# Nanobody design review: nicotinate-nucleotide adenylyltransferase

The target was nicotinate-nucleotide adenylyltransferase from Flavobacteriaceae.

Target sequence: MVAFVVQLYAQDPIQLPEITVVAKNYKYLNQTDSKDATLPVKLLQQKVANYDVKSQDFYSENYDYYTVSFYIPEGKVFAEYDSEGNIIRTIERYKDIALPKEITSAILKRFPKWTITKDIYLIRYNEKDGSKMKYKIALENGMERLKVKLDGAGNFL

Starting nanobody, numbered sequentially along the chain: QVQLVESVGGLVQPGDSLRLSCAASGPNFDRYAMAWFRQVPGKEREFVSHILLDWVTEYADSVEGRFTISRDSAKRTVYLQMNTLAPEDTAAYYCAAIPIHELDDPRSLDYASWGQGTLVTVSS

Predicted starting complex, target first:
Amino acid sequence: MVAFVVQLYAQDPIQLPEITVVAKNYKYLNQTDSKDATLPVKLLQQKVANYDVKSQDFYSENYDYYTVSFYIPEGKVFAEYDSEGNIIRTIERYKDIALPKEITSAILKRFPKWTITKDIYLIRYNEKDGSKMKYKIALENGMERLKVKLDGAGNFL
Amino acid sequence: QVQLVESVGGLVQPGDSLRLSCAASGPNFDRYAMAWFRQVPGKEREFVSHILLDWVTEYADSVEGRFTISRDSAKRTVYLQMNTLAPEDTAAYYCAAIPIHELDDPRSLDYASWGQGTLVTVSS
């Protein structure tokens, strides 16, 4: 019996089988994922999508809804889950992230002599309506300062 | 169930600033979304501002840029900083709260708890 356990440690290197991992909350990921998002934002959204509410110490069969907050240096996410672990809604806010080309192009077209100094990226998602995105952008031109808002398509609000 | 008590309002002149506070009693303050509404006699109560957690804020168009909502979880208090007040801001101001999971439209009157209101008068 002791030799059997030791031989398990000494076996050939195991080539793990290819495993397809399916995210629990695909709709959330599809609606909020951005090609241009930085890695920390993408990793946080993956963590939110795969969060196992049922395995947590606060879980109780008596609750219909669970709220969870996630924090990283770049931003934060508020997520609401049903008792099955499906995302009902999220609110996300990120600071000073890389902006999509559609957004920077729209800004440069309207404000060609201005410099982007700060940005805030806001995402709201719910199961019924999908996602909405908003950018709040700080601009500077010498001593002048301006704040503008755009939607996810680059339309000024 | 949470109980809400607004600070004393006041009589101010156009251009003045005033800060309202709303103290919440009861446990789990952090599980509530908070809002300010106002009402002129004879009119419907109207949305002023909303805060969820300490960072998701909304404002009515008529006050955006002039009013700021904030909250302090340690003091279980929500604030409304009102700058550049005008006579049209004269109203009874109400603090409101709703459990986060019950919140649908932050601008609607469907809040679960309300303060008694406090009068703010901006002289004309």

Nothing was assayed; all structures and effects on binding are a model's predictions.

## L52T, D54V and I100T

The first mutant combined L52T and D54V in CDR2 with I100T in CDR3, and predicted affinity stayed about the same. Neither it nor the starting design could be placed confidently on the target, so contacts offered no explanation. The starting design remained the incumbent.

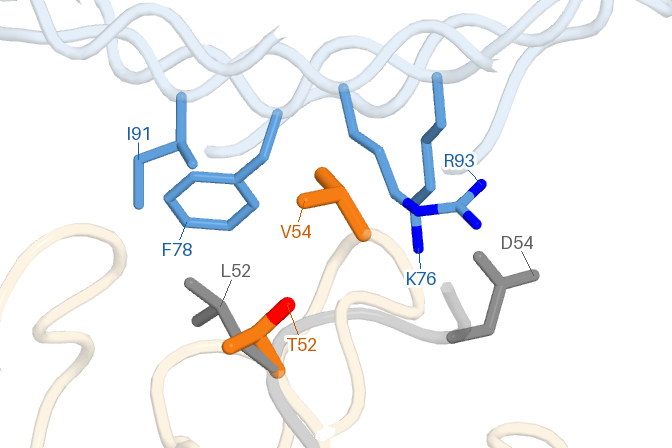
D54V and L52T, with the old binder laid onto the new pose, old side chains in gray, new ones in orange, and target Lys76, Phe78, Ile91 and Arg93 in blue. Dashes in these pictures mark polar contacts in a single prediction; some don't hold up in repeat predictions, and the text doesn't count them.

## V56Y

V56Y put a large aromatic side chain in CDR2 and came out roughly level with the incumbent in the prediction. The binding geometry was still uncertain, and the mutation was set aside.

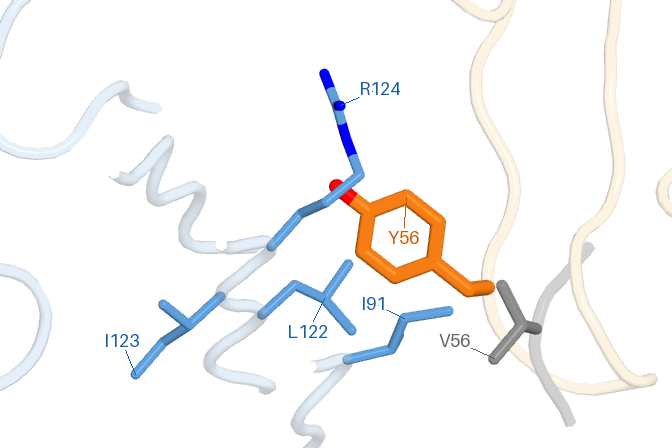
V56Y with target Ile91, Leu122, Ile123 and Arg124.

## L53F

L53F, also in CDR2, was predicted to impair binding. Without a reliable pose for either design, the loss could not be traced to a contact. The binder kept Leu53.

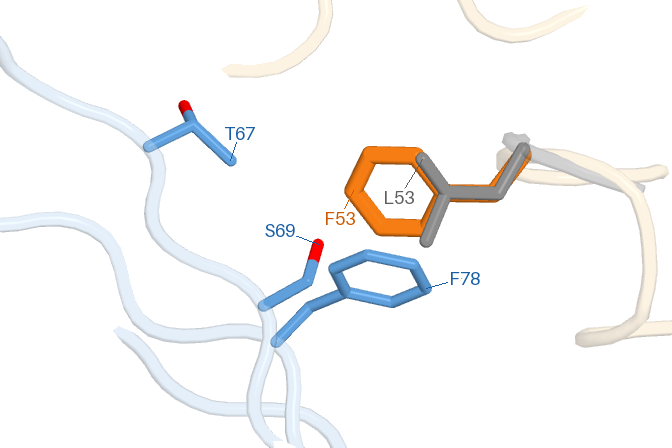
L53F with target Thr67, Ser69 and Phe78.

## D104S

With D104S in CDR3, predicted affinity increased, and the mutant became the incumbent. The model now settled on a pose, although binder Ser104 made no consistent contact with the target. The benefit may have been indirect, through the removal of a negative charge or a change in the loop's preferred shape.

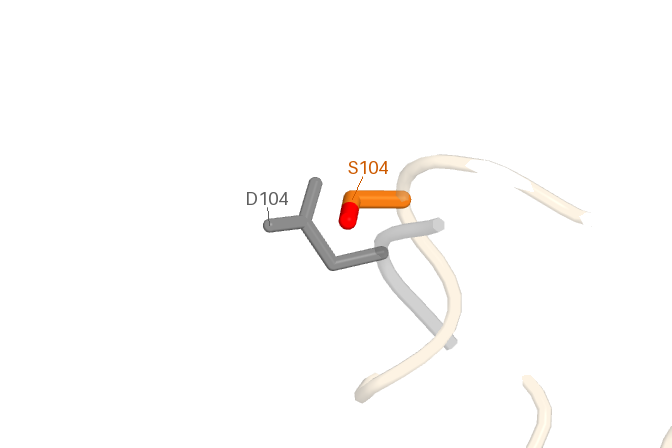
D104S, with no target residue near enough to draw.

## V56Y on the Ser104 background

Added to the new incumbent, V56Y came out behind in the prediction and was dropped. Binder Val56 had rested against target Ile91, a pairing of small branched hydrophobic side chains, whereas the mutant had no dependable pose. Tyrosine may have been hard to accommodate among these particular neighbors.

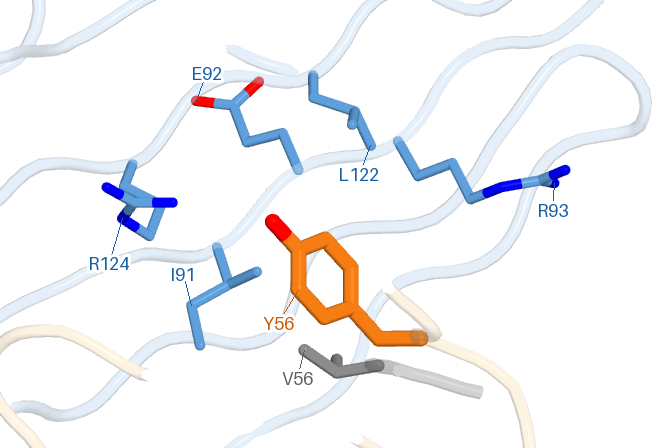
V56Y with target Ile91, Glu92, Arg93, Leu122 and Arg124.

## R31F

The CDR1 mutant R31F was expected to be a far weaker binder and was not kept. Binder Arg31 had lain against target Val5. Phenylalanine could in principle suit such a nonpolar partner, yet the pose became uncertain, so that contact did not explain the result.

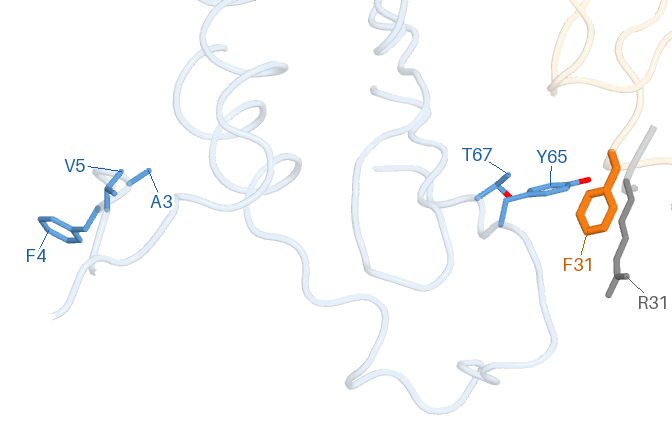
R31F with target Ala3, Phe4, Val5, Tyr65 and Thr67.

## R31Y, I100E and L103Y

Combining R31Y, I100E and L103Y sharply decreased predicted affinity, and the incumbent stood. Besides binder Arg31's contact with target Val5, binder Ile100 had packed against target Phe78 and made a backbone hydrogen bond to target Arg89, which binder Leu103 only grazed. The mutant could not be placed reliably. A carboxylate would be a poor partner for the face of Phe78, but no mutation's share of the loss was isolated.

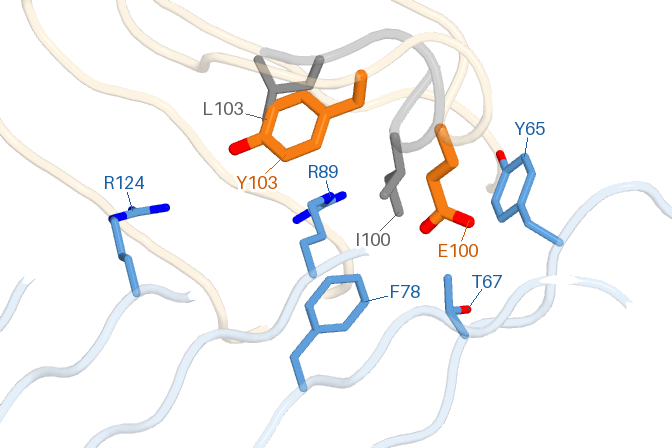
I100E and L103Y with target Tyr65, Thr67, Phe78, Arg89 and Arg124.

## L53Q, W55F and L103V

The mutant carrying L53Q, W55F and L103V was much less likely to bind, by the model, and was discarded. In the incumbent, Leu53 met target Phe78, Leu103 brushed target Arg89, and Trp55 spread across target Lys76, Val77, Phe78, Ile91 and Arg93. No clear pose survived. Making position 53 polar while shrinking the ring at 55 plausibly eroded the hydrophobic cover over these strands.

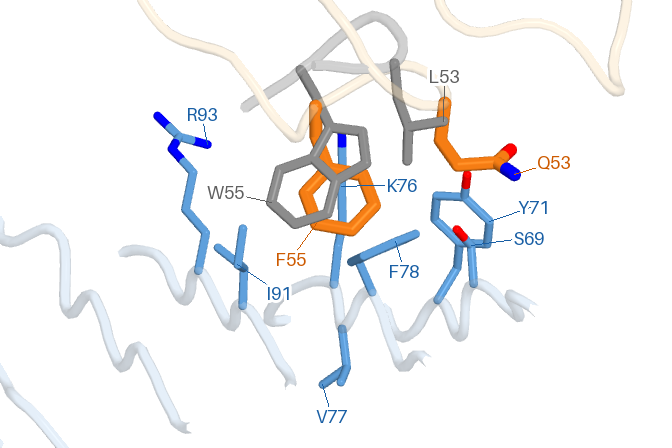
W55F and L53Q with target residues including Lys76, Val77, Phe78, Ile91 and Arg93.

## W55R, V56A and L103Y

W55R, V56A and L103Y together came out far behind in the prediction and were not carried forward. The model lost confidence in the pose. Arginine would replace binder Trp55's broad ring with a positive charge near target Lys76 and Arg93, and alanine would offer target Ile91 less surface than valine had. Either could have mattered, as could the bulkier residue at 103, where leucine had only skimmed target Arg89.

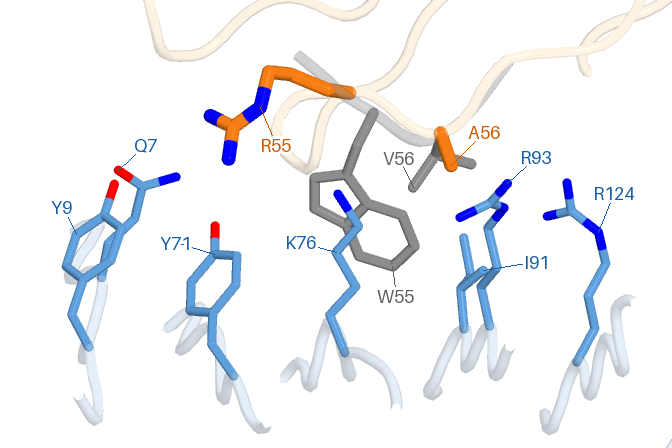
W55R and V56A, with the mutant laid onto the earlier design's pose, and target residues including Tyr71, Lys76, Ile91 and Arg93.

## L52M and V56Y

Pairing L52M with V56Y was predicted to improve binding, and both mutations entered the incumbent. The pose shifted: binder Leu52 had leaned on target Phe78, whereas Met52 met target Ile91. Binder Tyr56 kept valine's contact with Ile91 and also reached target Leu122 and Arg124. Elsewhere, binder Leu53 gained packing against target Ile91, binder Glu64 met target Lys149, and binder His101 added a backbone hydrogen bond to target Arg89.

V56Y alone had fallen behind on the same background, so flexible methionine may have allowed a pose in which tyrosine fitted. L52M was never tried alone, leaving open whether it needed the tyrosine.

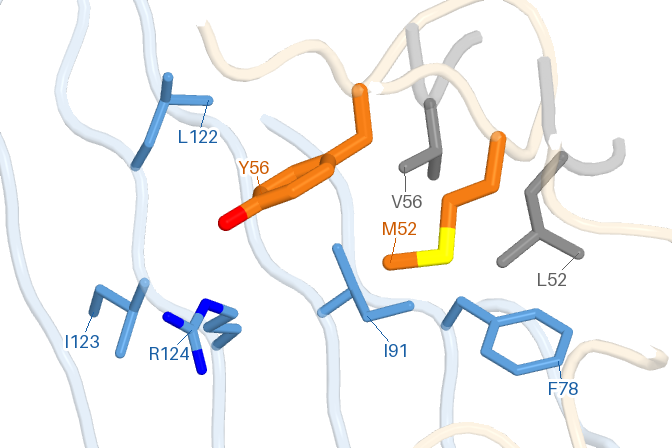
V56Y and L52M with target Phe78, Ile91, Leu122, Ile123 and Arg124.

## L53F, Y56G and E102H

Predicted affinity fell steeply with L53F, Y56G and E102H, so the incumbent was retained. Binder Leu53 had contacted target Phe78 and Ile91, while binder Glu102 had scarcely reached target Arg89. The mutant's placement was unresolved. Glycine removed the ring that had covered target Ile91, Leu122 and Arg124, a likely cost, though L53F had also been unfavorable alone in the starting design.

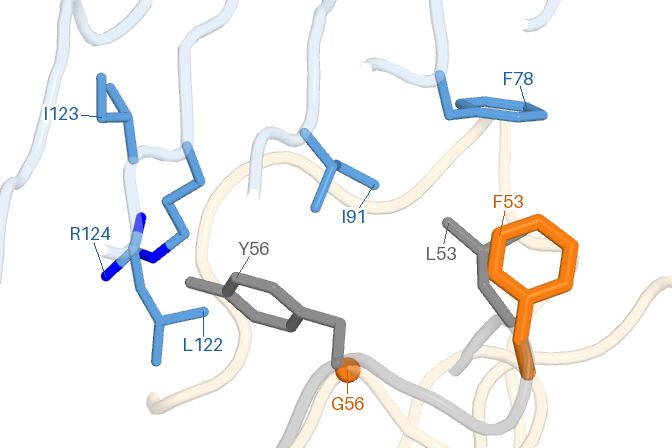
L53F and Y56G, with the mutant laid onto the earlier design's pose, and target Phe78, Ile91, Leu122, Ile123 and Arg124.

## H101F

The single CDR3 mutation H101F was predicted to impair binding severely and was rejected. Binder His101 had nestled against target Tyr65 and Glu80, with a hydrogen bond to Glu80 and a backbone hydrogen bond to target Arg89. With phenylalanine, no convincing pose emerged. Its ring is aromatic but lacks histidine's nitrogens, which suggested that this site needed a polar partner for the glutamate.

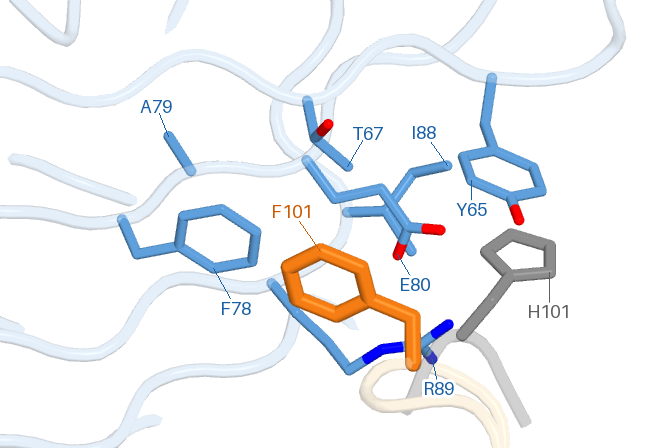
H101F with target residues including Tyr65, Phe78, Glu80 and Arg89.

## L103Q

L103Q was expected to give a weaker binder, and Leu103 stayed. The backbone hydrogen bond from this position to target Arg89 persisted, but other contacts moved. Binder Met52 gained packing against target Phe78, and binder His101 traded its hydrogen bond with target Glu80 for one with Tyr65. Binder Leu53 and Tyr56 lost their packing against target Ile91 and Leu122, respectively. The cost therefore seemed to come from rearrangement across the interface.

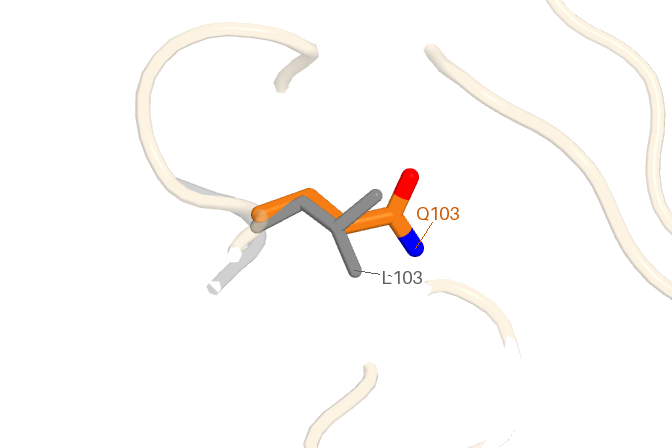
L103Q, with no target residue within drawing distance.

## R107H

R107H in CDR3 came out ahead in the prediction and became the incumbent. Binder Arg107 had sat close to target Arg124 and Lys134, all positively charged. The smaller, mostly neutral histidine made only glancing contact with Arg124, so relief of repulsion was the likely explanation. Binder Ser104 also gained a hydrogen bond to target Asp129.

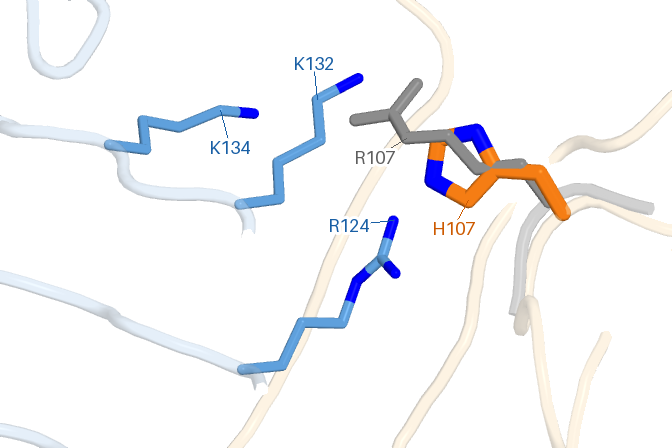
R107H with target Arg124, Lys132 and Lys134.

## R31T, T57I and I98V

By the model, the mutant with R31T, T57I and I98V was more likely to bind, and all were kept. Binder Arg31 had lightly touched target Thr67 and Phe78, whereas Thr31 had no lasting contact. Binder Thr57 had grazed target Leu122 and Lys136, and Ile57 grazed only Leu122. Neither residue at binder position 98 engaged the target steadily.

Binder Glu58 gained a salt bridge to target Lys134 while losing its packing against Arg124, and binder Ser104 lost its hydrogen bonds to target Asn126 and Asp129. The new salt bridge may have helped, but no single mutation could be credited.

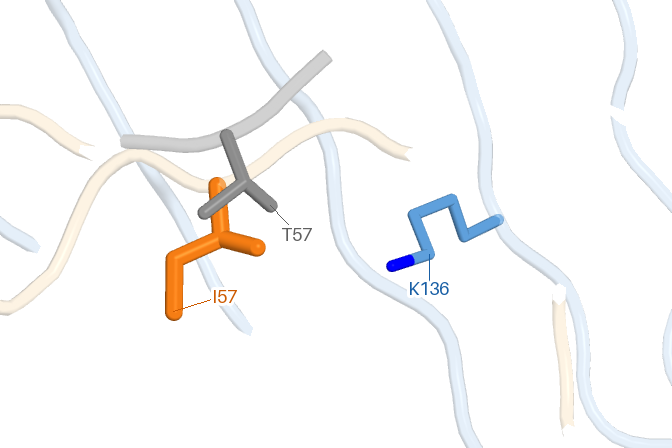
T57I with target Lys136.

## The resulting design

The best design carried R31T, L52M, V56Y, T57I, I98V, D104S and R107H. It came out far ahead of the start in the prediction, with an interface modelled at moderate confidence.

Final sequence: QVQLVESVGGLVQPGDSLRLSCAASGPNFDTYAMAWFRQVPGKEREFVSHIMLDWYIEYADSVEGRFTISRDSAKRTVYLQMNTLAPEDTAAYYCAAVPIHELSDPHSLDYASWGQGTLVTVSS

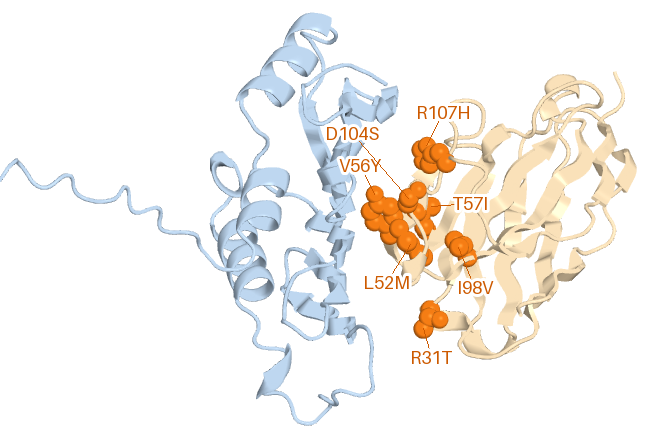
The final complex, with the target in pale blue, the binder in pale orange and side chains that differ from the start as orange spheres.

## What the predictions favored

The predictions favored hydrophobic cover over target Phe78 and Ile91, supplied by binder Met52, Leu53, Trp55 and Ile100. Binder Tyr56 extended it to target Leu122 and hydrogen-bonded to Arg124, but came out ahead only alongside Met52. In CDR3, the model preferred a polar ring at position 101 facing target Glu80, with backbone hydrogen bonds linking binder Ile100, His101 and Leu103 to target Arg89.

Acidic side chains complemented the target's basic patch: binder Glu58 paired with target Arg124 and Lys134, binder Asp61 with target Lys149, and binder Glu64 with target Lys136 and Lys149. Histidine was preferred to arginine at nearby binder position 107. At 104, however, serine was preferred to aspartate.

Single mutations argued against phenylalanine at binder positions 31, 53 and 101, and against glutamine at 103. Shrinking the side chains at 55 or 56, or putting polar or charged ones at 53, 55 or 100, also looked unfavorable, though only on the evidence of combined mutations.